# Mutating a minibinder against a DUF7674 domain

The surface covered by this 68-residue minibinder was a largely helical face of a DUF7674 domain-containing protein from Chitinophaga arvensicola, where aromatic and aliphatic side chains lay between charged patches. None of the binders was made or assayed, so every structure and binding effect here is a prediction.

Target sequence: MPFHKRDIEAPDFSVHEMMGLLLDAVVKAHQQTDHARLTQYYAFAAWCLRQRDKKLWNAAGVSFYEHLGNYEETRSALHLWVDKDVYLQISSLLERMMEPSAFKILDNTFLAKT

Starting binder sequence: EEEEEDESEIKIFLKMAAVILVDILRDYASSSSSSSSSDDFDGSSDFTAVILRKALKILSRELKRLRD

The binder had two helices, and the first supplied most of the initial contacts. Each candidate was built from and compared with the template, the best design up to that point. All mutations were in the binder.

## E5->F and D27->E

Binder E5, in the N-terminal loop, had no steady contact, while D27 in helix 1 formed salt bridges with target K28 and R37. Computed binding went down sharply. No reliable pose emerged, so the loss could not be traced to either the new ring or the longer acid.

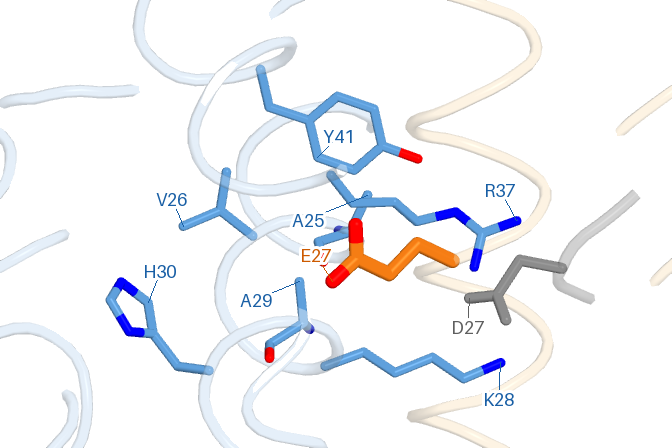
D27->E laid onto the earlier pose near target K28, R37 and Y41, with the old side chain gray, the new one orange and target residues blue. Dashes in these pictures mark polar contacts in a single prediction; only those that persist from model to model count as bonds in the text.

## A55->S

A55 in binder helix 2 only grazed target L21. The mutation was predicted to be tolerated, and the template stayed unchanged. Serine brushed target F13, E17 and L21, and such light contact probably made an extra hydroxyl matter little.

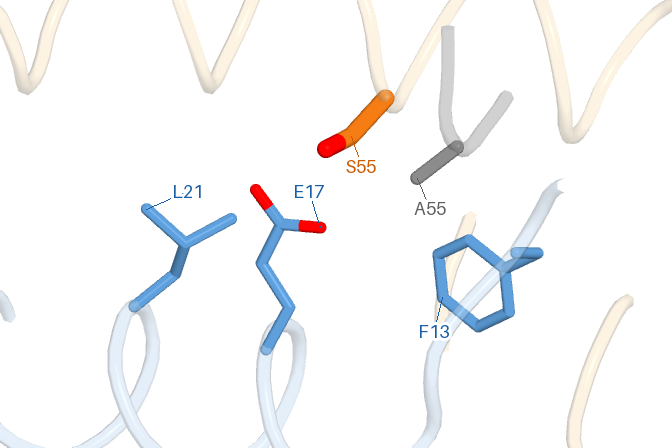
A55->S beside target F13, E17 and L21.

## I12->M and I24->L

In helix 1, binder I12 rested on target W47, and I24 on target A25 and Y41. Computed binding held about level, so the template was retained. Methionine still reached W47 and leucine still met A25, although target Y41 lost both this contact and its hydrogen bond from binder D23. Keeping both positions hydrophobic apparently sufficed.

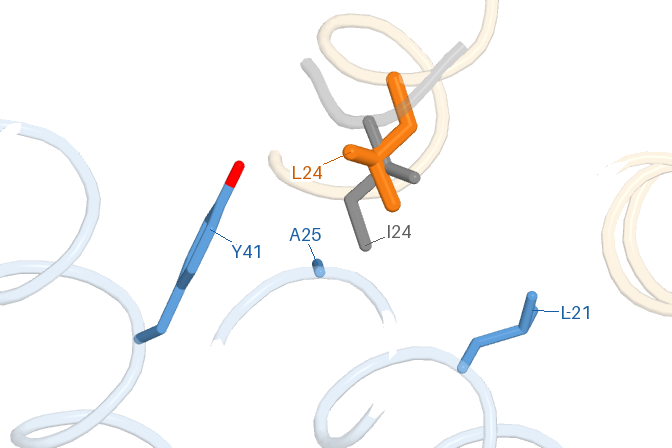
I24->L with target L21, A25 and Y41.

## E9->N and I20->V

Binder E9 lay against target Q51, formed a salt bridge with R52 and hydrogen-bonded to the backbone of D53. Binder I20, also in helix 1, nestled among target M18, Q40, Y41 and F44. The pair was predicted to be severely damaging. The pose was too uncertain to interpret, though losing a charge or shortening a well-enclosed side chain could each have contributed.

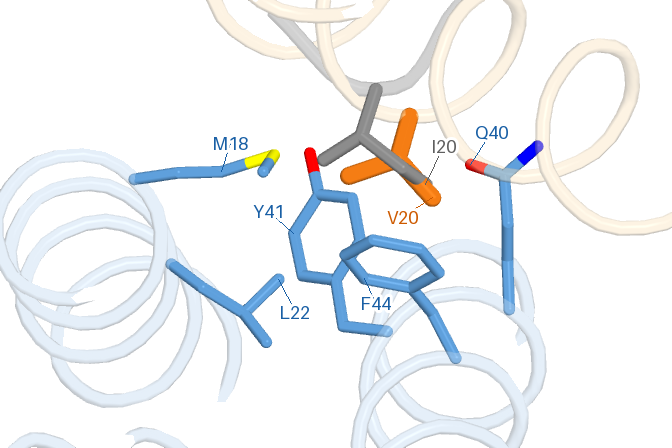
I20->V among target M18, L22, Q40, Y41 and F44.

## F13->T and R61->H

Binder F13 in helix 1 sat in a hydrophobic pocket of target V15, M18, F44, W47, C48 and L56, whereas R61 in helix 2 had no lasting contact. Computed binding dropped steeply, and the candidate found no dependable pose. A small, polar threonine could hardly fill the ring's space, making it the likelier cause, although it was not tried alone.

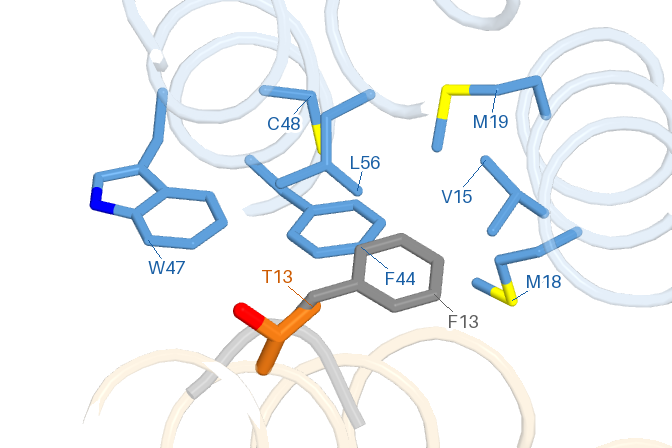
F13->T laid onto the earlier pose, with target M18, F44, W47, C48 and L56.

## L52->V

Binder L52 in helix 2 leaned on target L21. With this single mutation computed binding went up, and the candidate became the template. Valine made no steady contact, but the pose shifted: binder I24 reached target L21, and binder Y28 and A55 met target F3 and F13, respectively. Binder E9 left target D53, giving up a hydrogen bond but escaping a like charge. The shorter side chain may have allowed the helices to settle more favorably.

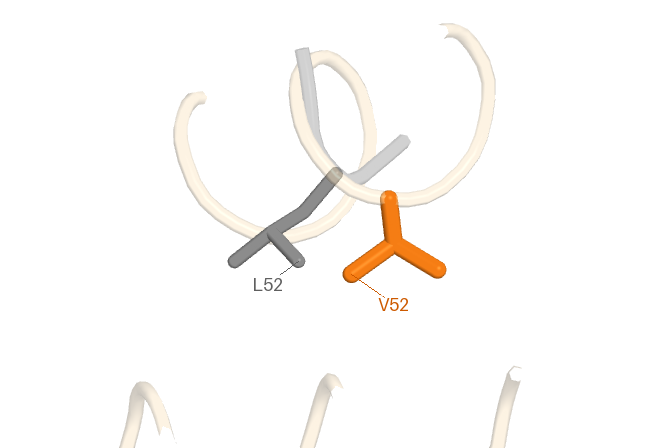
L52->V, with the old binder laid onto the new pose and no target residue close enough to draw.

## V19->F and L59->I

Binder V19 in helix 1 skimmed target Q40, and L59 in helix 2 covered target F13, S14 and V15. These mutations were predicted to be strongly damaging. Phenylalanine pressed against Q40, but isoleucine had no steady partner, and the pose moved, undoing the new contacts of binder I24, Y28 and A55. Added bulk at 19 or altered branching at 59 could have unseated the binder.

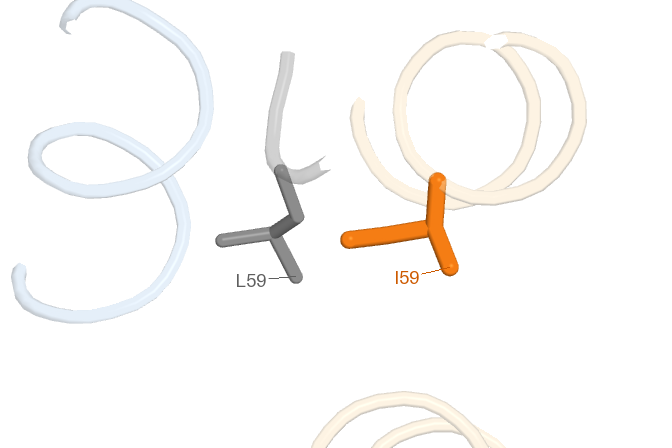
L59->I, with the old binder laid onto the new pose and no target residue within drawing range.

## E5->L and T48->I

Neither binder E5 in the loop nor T48 in helix 2 touched the target consistently. The combination was predicted to be advantageous and was carried forward. Leucine settled against target Q51, D53 and L56, with a backbone hydrogen bond to D53, and binder R65 gained a salt bridge to that same aspartate. I48 stayed off the interface. Replacing an acid near D53 with a hydrophobic side chain was a plausible explanation, but an indirect benefit from I48 remained possible.

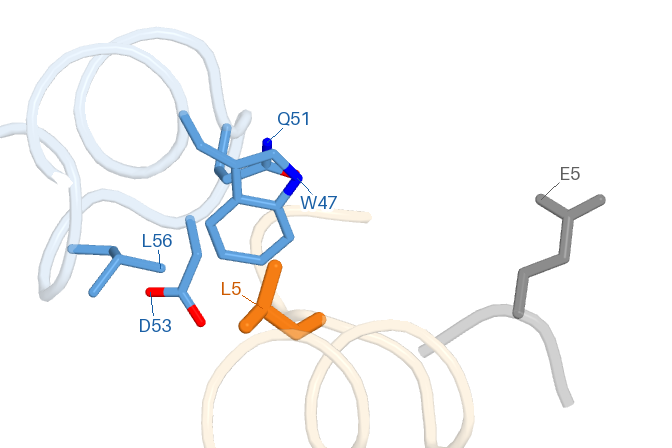
E5->L near target W47, Q51, D53 and L56, with the old binder laid onto the new pose.

## E9->V and L59->F

By now binder E9 only brushed target W47 and Q51, while L59 still lay across target F13, S14 and V15. A large fall in computed binding followed. Valine made only faint contacts, phenylalanine made no steady ones, and the shifted pose cost binder L5 its hold on target Q51 and D53. Both replacements of L59 had lost contact, suggesting a need for leucine's shape, though each came with a second mutation.

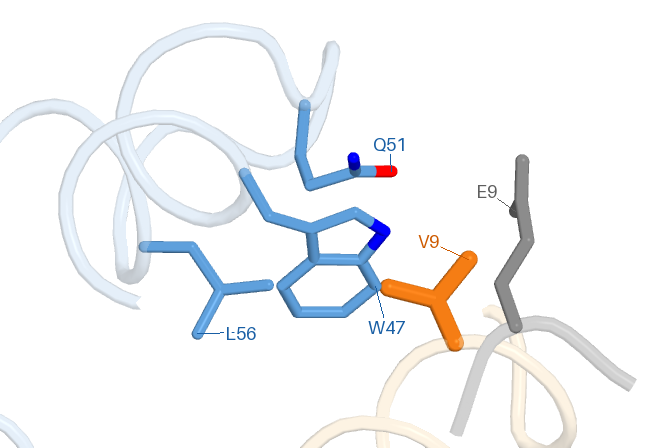
E9->V with target W47, Q51 and L56.

## E3->K and V19->P

Binder E3 in the N-terminal loop made glancing contact with target R52, D53 and K54, as V19 did with target Q40. Computed binding went up, and both mutations entered the template. K3 lay along R52 and formed backbone-to-backbone hydrogen bonds with R52 and D53, while binder E2 reached target K54. Proline still only grazed Q40. Better pairing of the loops may have outweighed hydrogen bonds lost by binder D23 and S31, but proline, which tends to bend helices, could also have played a part.

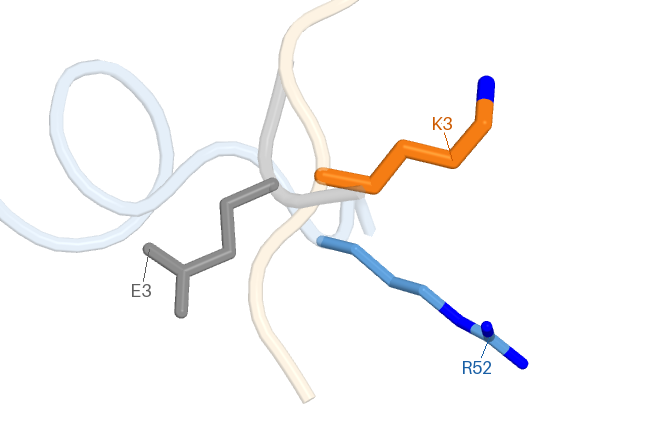
E3->K next to target R52.

## I10->Q and Y28->F

Binder I10 no longer had a steady contact, and Y28, further along helix 1, rested on target F3. The predicted effect was heavily damaging. Neither new residue engaged the target, and distant contacts vanished too, including the salt bridge from binder R65 to target D53. The hydroxyl may have positioned the ring, or I10 may have supported the binder's fold; the contacts did not settle this.

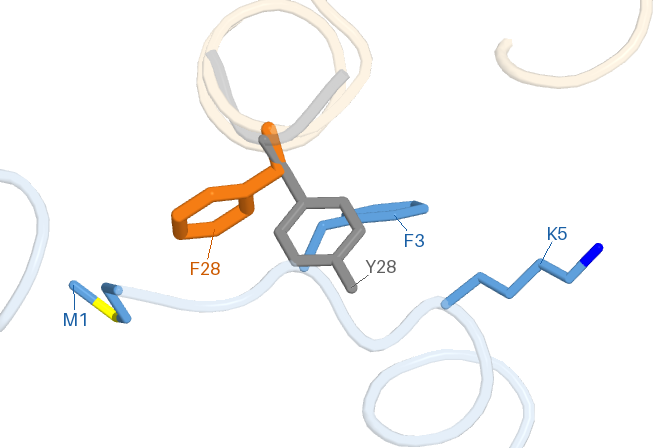
Y28->F near target M1, F3 and K5.

## I10->Q and D27->Q

Binder I10 lacked a target partner, while D27 bridged target K28 and R37. Computed binding went down. Q27 touched R37 and hydrogen-bonded to target Y41, but both salt bridges disappeared, as did the backbone bonds of binder K3. A neutral amide probably suited this basic patch less well than an acid, though Q10, still without contacts, may have shared the cost.

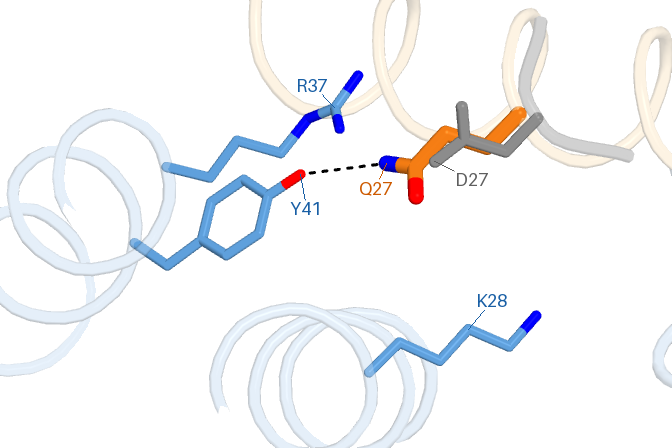
D27->Q with target K28, R37 and Y41.

## D6->N and I20->V

Binder D6 in the loop held no steady contact, whereas I20 fitted against target M18, L22, Q40, Y41 and F44. This candidate was predicted to bind far more weakly. N6 remained unengaged, and valine kept Q40, Y41 and F44 but fell short of M18 and L22. Both candidates carrying V20 had fared badly, consistent with a pocket needing isoleucine's reach, although neither isolated the mutation.

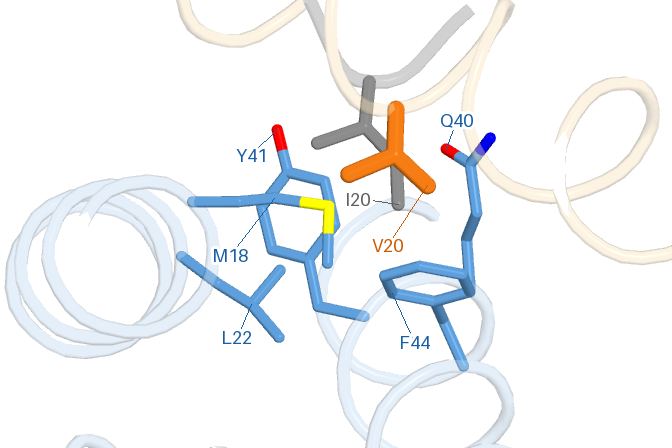
I20->V surrounded by target M18, L22, Q40, Y41 and F44.

## I58->M and E62->K

In helix 2, binder I58 touched target F13, and E62 lay against target S14, V15 and K55, hydrogen-bonding to the V15 backbone. Computed binding plunged. The pose shifted and neither replacement kept a steady contact. Lysine could not accept that hydrogen bond and may have been repelled by K55, while flexible methionine may have fitted F13 less snugly.

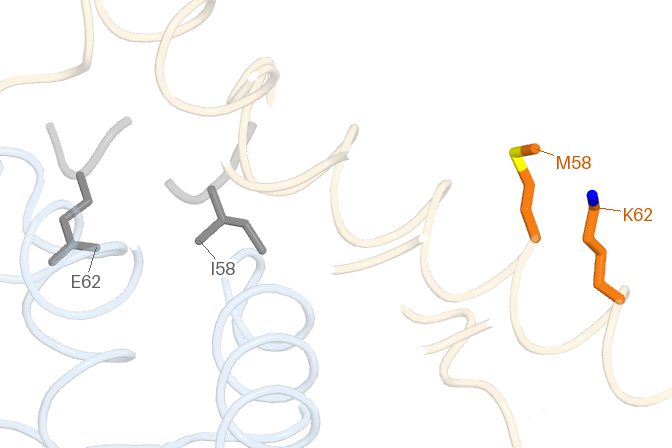
E62->K and I58->M, with the old binder laid onto the new pose and no target residue near enough to show.

## M16->K and D27->Q

Binder M16 in helix 1 lay over target F44 and W47, and D27 paired with target K28 and R37. Together the mutations were predicted to be very damaging. In a shifted pose, lysine still touched both rings, and glutamine again traded the salt bridges for a hydrogen bond to target Y41. Placing a charge on an aromatic patch probably compounded that loss.

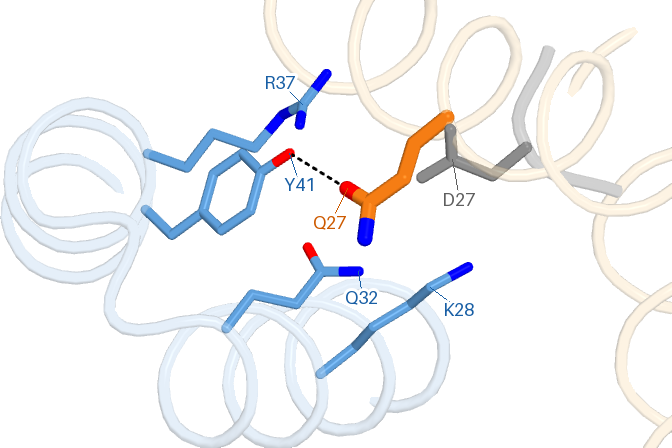
D27->Q near target K28, Q32, R37 and Y41.

## K3->G and I10->Q

Binder K3 rested on target R52 and bonded to the backbones of R52 and D53; I10 had no regular contact. The result was a decline in computed binding. Glycine kept only the bond to R52, and binder R65 lost its salt bridge with D53. A floppier loop was one possible cause. Q10 again touched nothing steadily, but every candidate containing it had lost ground, so it too remained suspect.

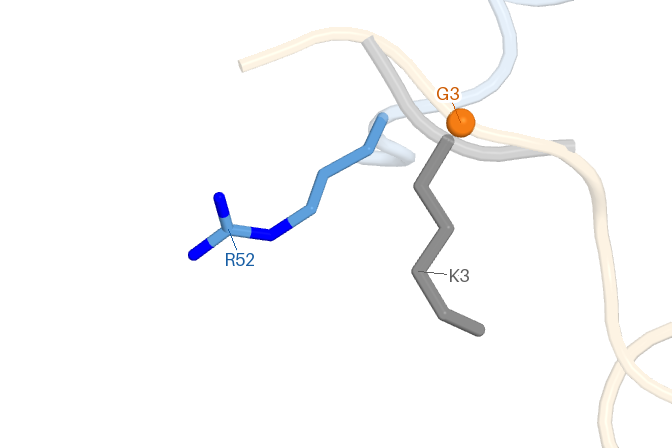
K3->G beside target R52.

## L5->F and I51->L

Binder L5 contacted target Q51, D53 and L56, and I51 in helix 2 met target I8 and E9. Computed binding went down by a wide margin. Phenylalanine kept D53 and L56 but lost Q51 and the backbone hydrogen bond, binder K3 lost its backbone pairing, and L51 made no steady contact. The ring may have been too bulky for the loop, in keeping with the earlier F5 candidate, though the change at 51 could also have been responsible.

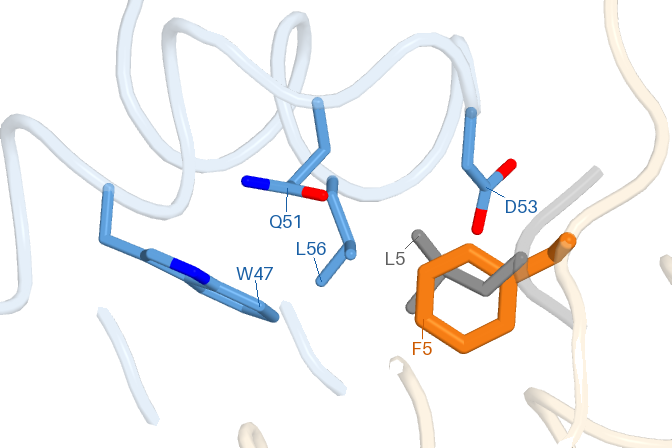
L5->F with target W47, Q51, D53 and L56.

## What this target wants from a binder

The best design carried E3->K, E5->L, V19->P, T48->I and L52->V. It was predicted to bind far better than the starting binder, with a confidently modelled interface.

Final binder sequence: EEKELDESEIKIFLKMAAPILVDILRDYASSSSSSSSSDDFDGSSDFIAVIVRKALKILSRELKRLRD

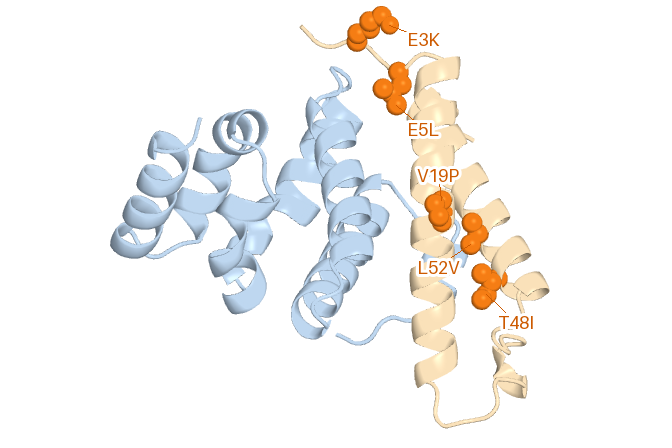
The final complex, with the target pale blue, the binder pale orange and side chains differing from the start as orange spheres.

The predictions favored a hydrophobic stripe on binder helix 1: an aromatic F13 against target F44, W47, C48 and L56, an uncharged M16 beside it, and a full-length I20 reaching target M18 and L22. Conservative hydrophobic swaps at binder 12 and 24 were tolerated. On helix 2, the models preferred valine to leucine at 52, and retained I51 against target I8, with I58 and L59 over target F13.

Around that core, the predictions favored binder D27 between target K28 and R37, binder E62 at the target V15 backbone, and binder Y28 on target F3. They also favored a binder loop with K3 and L5 running along target Q51 to L56.

Changes to avoid in the binder, by these predictions, included shrinking 13 or 20, charging 16, removing the acid at 27 or 62, putting a ring at 5, reshaping 59 and placing glutamine at 10. Each was tried only alongside another mutation, so these warnings remain inferences.